The target is a TNT domain-containing protein from Segniliparus.

Target sequence: MTEPVAQLNSIPAGEEFDHFGPETGRWLYPKGVSFASRSLPPESLVEPYQTYTATGEPFLPGWGLEESRAVPWFGQPGGGVQYLIVAPPGELPCVESLVLMGVLEPGSWK

Starting minibinder sequence: KKKRLNKKAVIAFIEEFKKRYKWKSKDAEIFFEFFIAAAEGSNNVDELISNIVKAFMENFGDSPNYKELRRLLKEVVKELRKFRVR

Folding the sequences together gives this model.
Amino acid sequence: MTEPVAQLNSIPAGEEFDHFGPETGRWLYPKGVSFASRSLPPESLVEPYQTYTATGEPFLPGWGLEESRAVPWFGQPGGGVQYLIVAPPGELPCVESLVLMGVLEPGSWK
Amino acid sequence: KKKRLNKKAVIAFIEEFKKRYKWKSKDAEIFFEFFIAAAEGSNNVDELISNIVKAFMENFGDSPNYKELRRLLKEVVKELRKFRVR
């Protein structure tokens, strides 16, 4: 069980993230953080990889990112910064929701 | 305390946006009707944005026109944010 840490309610424009897996996934990482520091199952390496750039638009009320550090898992050392997408009950807290809401744009272009 | 949604203004915006939009598709027509229904059922702009994003993913996630509808939705969300000003 990961202890709660700071929840981010806004992201500066231009901040870059990445993600392994489908757009329905809830986790974001600072772009380019080492795979080993993420403590993901090795199977994640064959999932789609996508980058995102923050637009500077604030999250909707109740939406945000919970920052934490990955604990050692799956034979990986962990320790990397990770962000869990959070939202009010009944919502779909996933990467695509943030893209549709204009909080993130796919890709590294500015 | 959130401002109540000016439903008449939002619906008028959606209808004007629809007139300017030149893409012809049954999915787009259904999508715009979905927007109007969501505006009628939402109490503020943030709730409207949340509702239309969720409904889009639930109802159009497998559409062969997903990319076009996604682009349309992102433009509408950008414009809806302007209704939060003052």

All structures here are computer models of the binder with its target, and every binding outcome is predicted from them rather than measured.

What happens when the binder takes S50A in helix 3 and R70S in helix 4?

Prediction: The candidate comes out ahead, and both changes carry forward. S50 hydrogen-bonded to target E91, and R70 formed a salt bridge with target E96. Their smaller replacements only graze the target, and binder K74 also loses its salt bridge to target E105. These losses do not explain the gain, but they suggest that some polar contacts are dispensable.

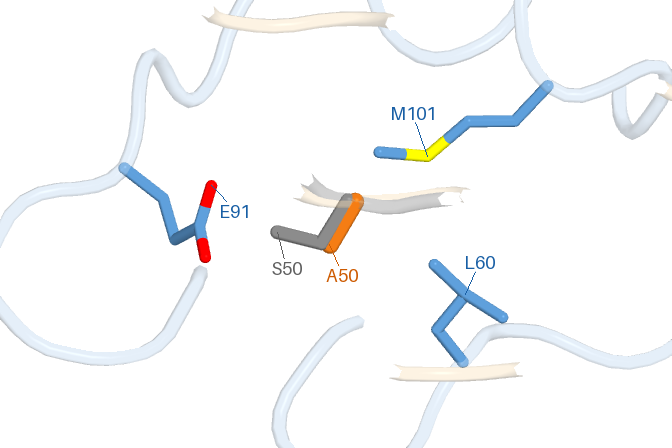
S50A near target L60, E91 and M101, with the old side chain gray, the new one orange and target residues blue. Throughout, dashed lines are the polar contacts of just the one model drawn; only those that persist from model to model count as bonds in the text.

How do D46Q and I49V in helix 3 fare alongside Y66M and R81K in helix 4?

Prediction: They fall far behind the best design so far, with no reliable binding arrangement. Binder D46 and I49 lay against target L60, Y66 hydrogen-bonded to target E96, and R81 engaged target E57 and the M101 backbone. Lysine keeps arginine's charge but offers fewer hydrogen bonds, one possible cost among several.

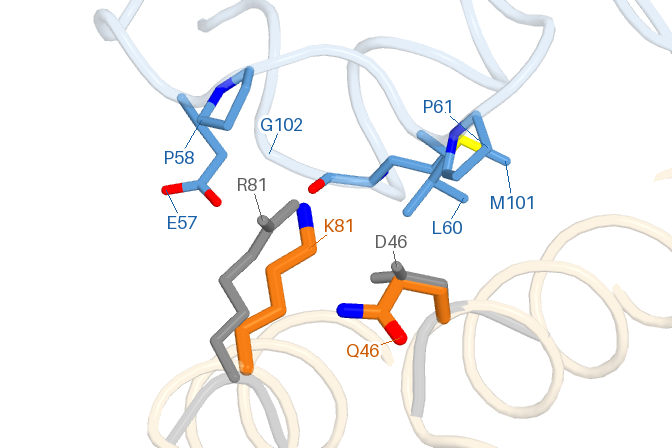
D46Q and R81K overlaid on the earlier pose, near target E57, L60, P61 and M101.

What about A50F, V53A and M57L, all in binder helix 3?

Prediction: The combination is expected to hurt badly, and its placement is uncertain. V53 and M57 both pressed against target S97 and L100, with M57 also reaching L92. Shortening them may leave gaps, while phenylalanine may crowd position 50.

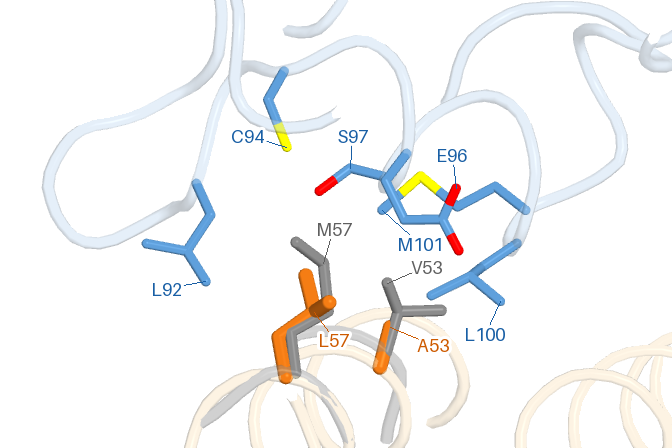
M57L and V53A overlaid on the earlier pose, near target L92, S97, L100 and M101.

Where does F17V in helix 1, with Y66R, K74Y and R84Q in helix 4, leave the binder?

Prediction: It comes out ahead and becomes the best design so far. R66 turns a hydrogen bond with target E96 into a salt bridge. Where K74 touched target V99 and L100, Y74 rests against V99, E105 and W109 and hydrogen-bonds to E105. Binder R71 now meets W109 too, while V17 and Q84 make no lasting contact. The new charge pair and aromatic packing are plausible contributors, though neither is tested alone.

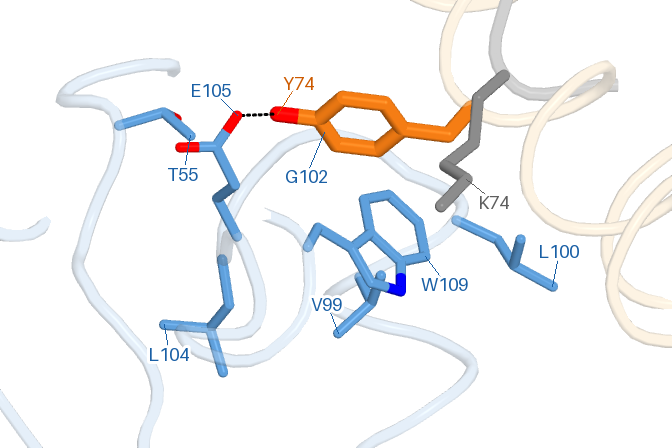
K74Y beside target V99, L100, E105 and W109.

What follows from A50L in helix 3 with S70D and Y74Q in helix 4?

Prediction: The candidate trails by a wide margin and finds no convincing fit. Binder A50 and S70 only brushed the target. Leucine adds bulk, aspartate brings negative charge near target E96, and glutamine removes the ring that lay on target V99 and W109. Any of these could be responsible.

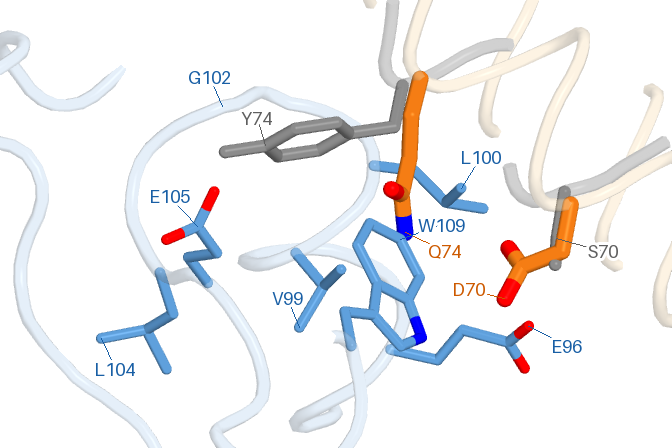
Y74Q and S70D overlaid on the earlier pose, near target E96, V99, E105 and W109.

How does the binder respond to D46Y in helix 3, plus R66K and L73V in helix 4?

Prediction: It comes out about level, so the changes are not kept. Each replacement retains its predecessor's target partners: Y46 lies on L60 and P61, K66 pairs with E96, and V73 touches L100. Preserved contacts may explain the tolerance.

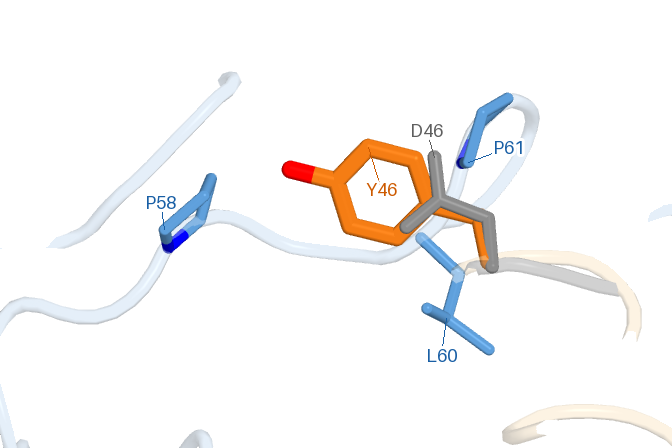
D46Y beside target P58, L60 and P61.

What is the effect of I49F in helix 3 with R66L and R71E in helix 4?

Prediction: Together they are expected to hurt severely, leaving no dependable model of the complex. Binder I49 fitted against target L60 and M101, where a ring may be too bulky. Leucine cannot replace R66's salt bridge to target E96, and glutamate may be a poor substitute for R71 against target W109.

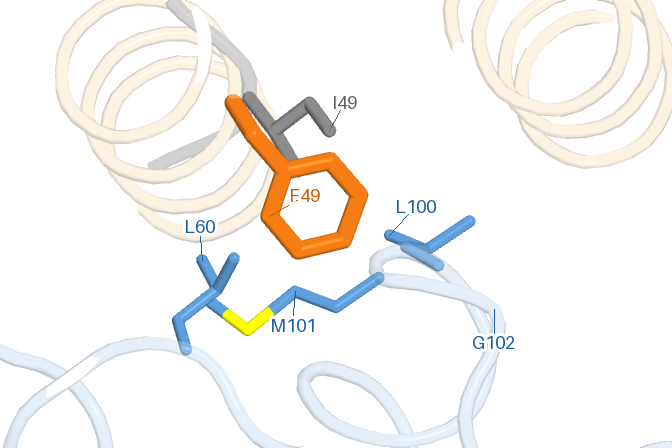
I49F overlaid on the earlier pose, near target L60, L100 and M101.

And if R71E is paired with E58Y in helix 3?

Prediction: This candidate comes out behind. Binder E58 hardly reached target L92, whereas Y58 packs against it and hydrogen-bonds to the target's G90 backbone. However, E71 gives up the contact with target W109, and binder Y74 stops packing against target E105. The losses may outweigh the additions.

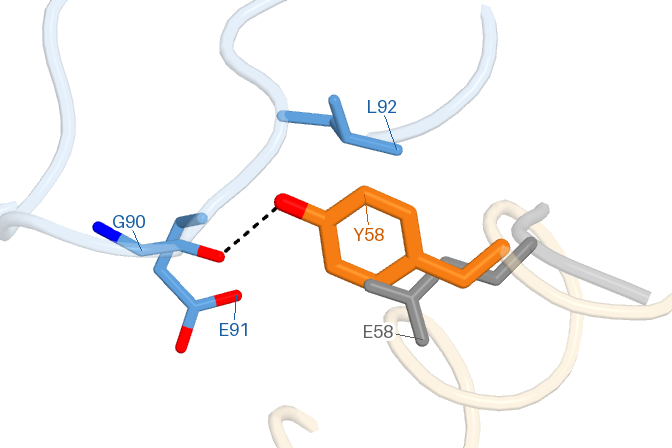
E58Y beside target G90, E91 and L92.

How do A50V and V53I in helix 3 work with V77I and R81M in helix 4?

Prediction: They land far behind, with no trustworthy placement. Three changes enlarge side chains around target M101, where room may be limited. Methionine also lacks the charged tip with which binder R81 bound target E57 and the backbones of P58 and M101.

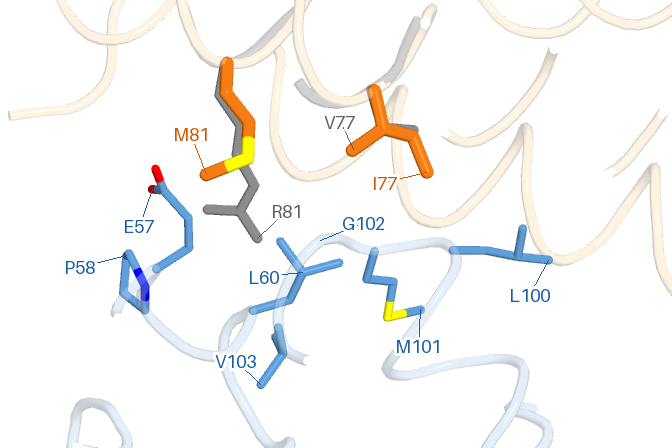
R81M and V77I overlaid on the earlier pose, near target E57, P58 and M101.

What comes of A50H in helix 3 with Y74I and R81G in helix 4?

Prediction: A large setback is expected, and the binder's position is unresolved. Histidine enlarges position 50, and isoleucine cannot supply Y74's hydrogen bond to target E105. Glycine removes R81's side-chain interactions and may also loosen the helix.

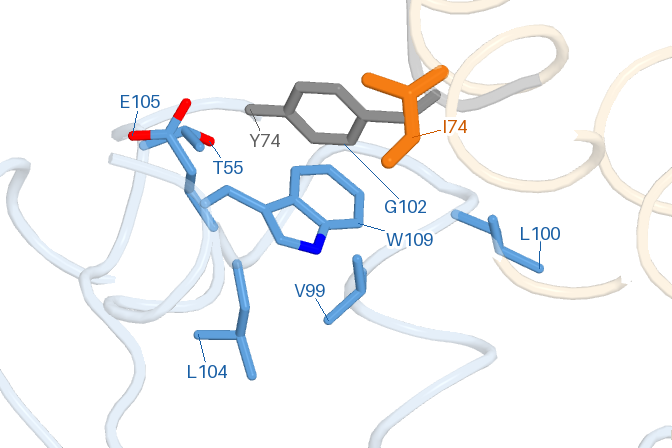
Y74I overlaid on the earlier pose, near target V99, E105 and W109.

Suppose the binder takes N6D in a loop, D46Y in helix 3 and V85R in helix 4. What then?

Prediction: The set is expected to help, and all three changes carry forward. Position 6 stays out of steady contact, and Y46 covers target L60 and P61 as aspartate did. R85 adds a salt bridge to target E57, where valine had no lasting partner. Since D46Y also appeared in a level candidate, this bridge is a likely contributor, though it is not isolated.

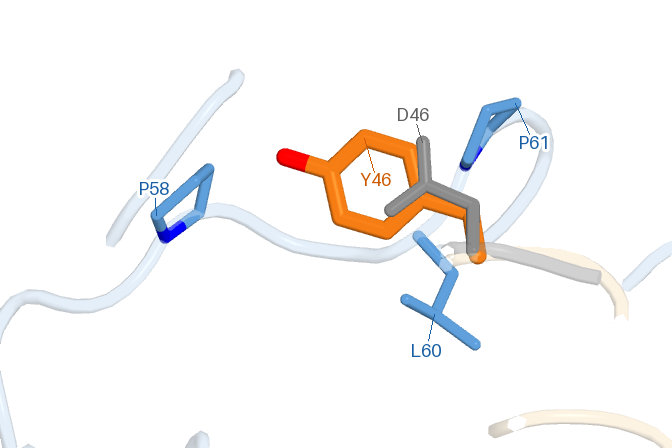
D46Y against target L60 and P61, with P58 also drawn.

What do E40Q in helix 2, N65V in a loop and R66K in helix 4 do?

Prediction: They make little difference and are set aside. Binder positions 40 and 65 have no steady target contact before or after. K66 again preserves the salt bridge to target E96, suggesting that either positive side chain serves.

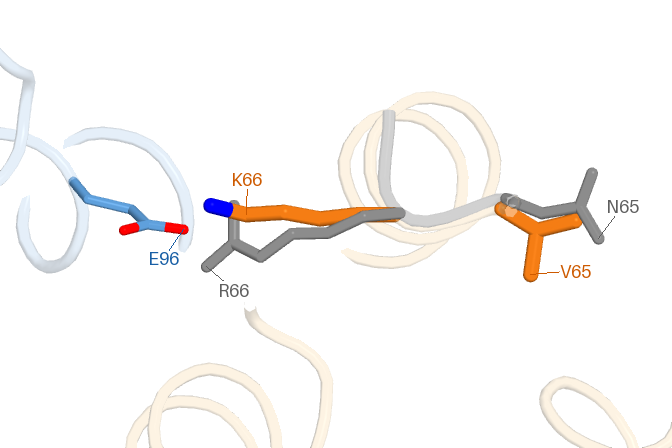
R66K and N65V, shown with target E96.

How does R66K fare with I49W, K54R and F56S in helix 3?

Prediction: The candidate drops far behind, without a credible bound arrangement. R66K was tolerated twice, so suspicion falls on the others. Tryptophan may overfill I49's space by target L60 and M101, arginine may disturb K54's hydrogen bond to the target's G90 backbone, and serine removes F56's ring from target L100.

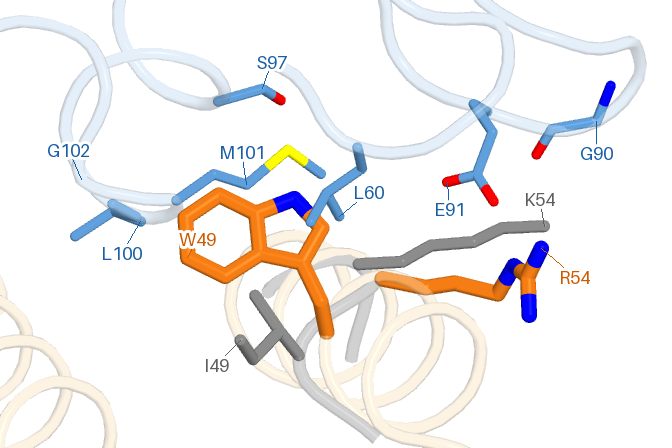
I49W and K54R overlaid on the earlier pose, near target L60, G90 and M101.

What about F56H in helix 3 with L73V in helix 4?

Prediction: The pair comes out behind, although both binder positions still touch target L100 and a few contacts appear elsewhere. L73V was part of a level candidate, so the more polar histidine may be the problem: it probably suits leucine less well than phenylalanine does.

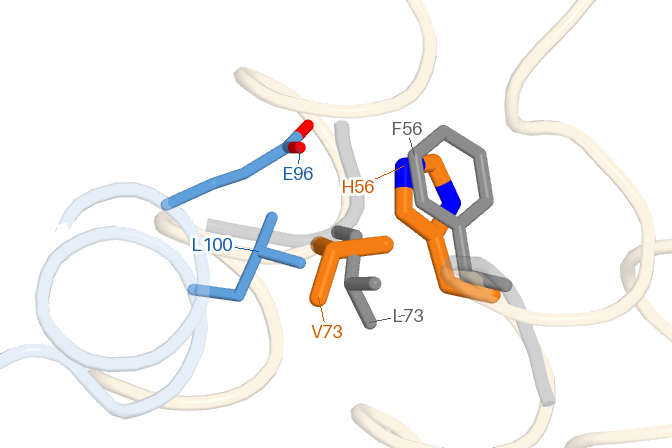
F56H and L73V beside target E96 and L100.

Where do Y46H in helix 3, with L73V and Y74W in helix 4, place the candidate?

Prediction: It finishes far behind. Binder H46 and V73 keep their target partners. W74 still covers target V99 and W109, but hydrogen-bonds to the L104 backbone instead of E105, and binder K54 loses its bond to target G90. Those exchanges may matter, though they hardly explain so large a drop.

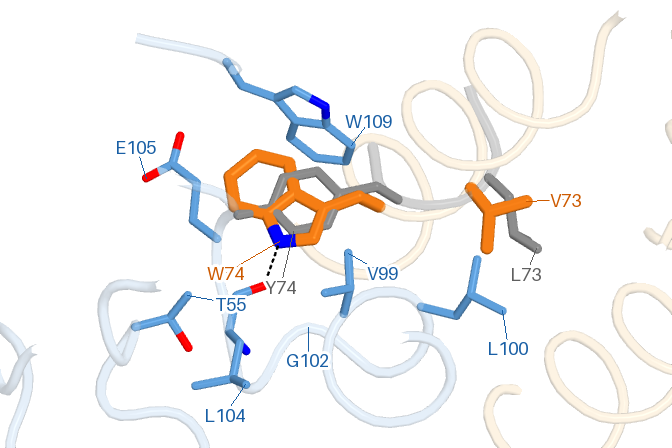
Y74W and L73V near target V99, L100, L104, E105 and W109.

What happens with R71L, Y74M and R81Q, all in binder helix 4?

Prediction: These changes are expected to hurt greatly, and no clear placement emerges. R71 and Y74 both met target W109. Methionine lacks the hydroxyl that bonded to target E105, and glutamine cannot form R81's salt bridge with target E57, so both sites may weaken together.

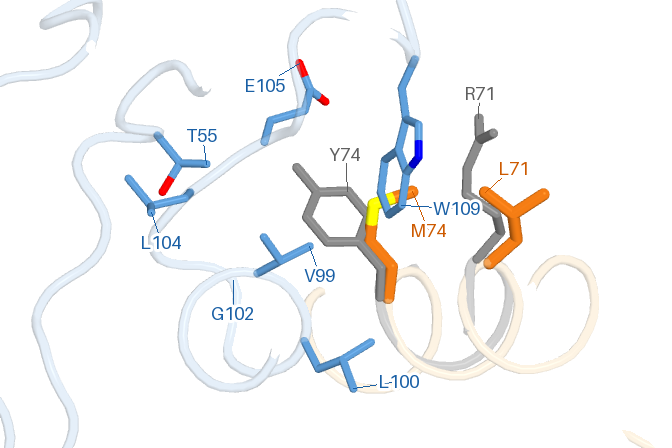
Y74M and R71L overlaid on the earlier pose, near target V99, E105 and W109.

The best design overall carries N6D, F17V, D46Y, S50A, Y66R, R70S, K74Y, R84Q and V85R. It comes out far ahead of the start in the prediction, with a confidently modelled interface.

Final sequence: KKKRLDKKAVIAFIEEVKKRYKWKSKDAEIFFEFFIAAAEGSNNVYELIANIVKAFMENFGDSPNRKELSRLLYEVVKELRKFQRR

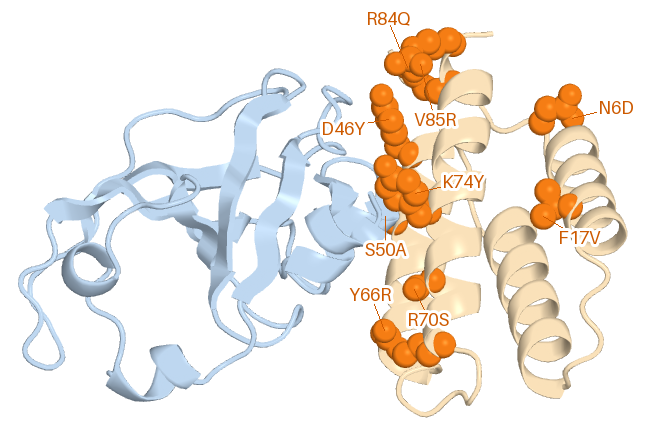
The final complex, with the target pale blue, the binder pale orange and side chains that differ from the start as orange spheres.

The predictions favor a hydrophobic center built from binder helices 3 and 4. I49, V53, F56, M57, L73 and V77 cover target L60, L92, L100 and M101, with Y46 over L60 and P61. Around that center, they favor arginine or lysine at binder position 66 for target E96, arginines at 81 and 85 for target E57, and K54 for the target's G90 backbone. Binder R71 and Y74 meet target W109, with the tyrosine also bonding to E105.

The changes to avoid are inferred from combinations, so none is individually proven harmful. Every candidate that enlarges binder A50, puts a ring at 49, makes 56 more polar, or replaces R71, Y74 or R81 comes out behind in the prediction.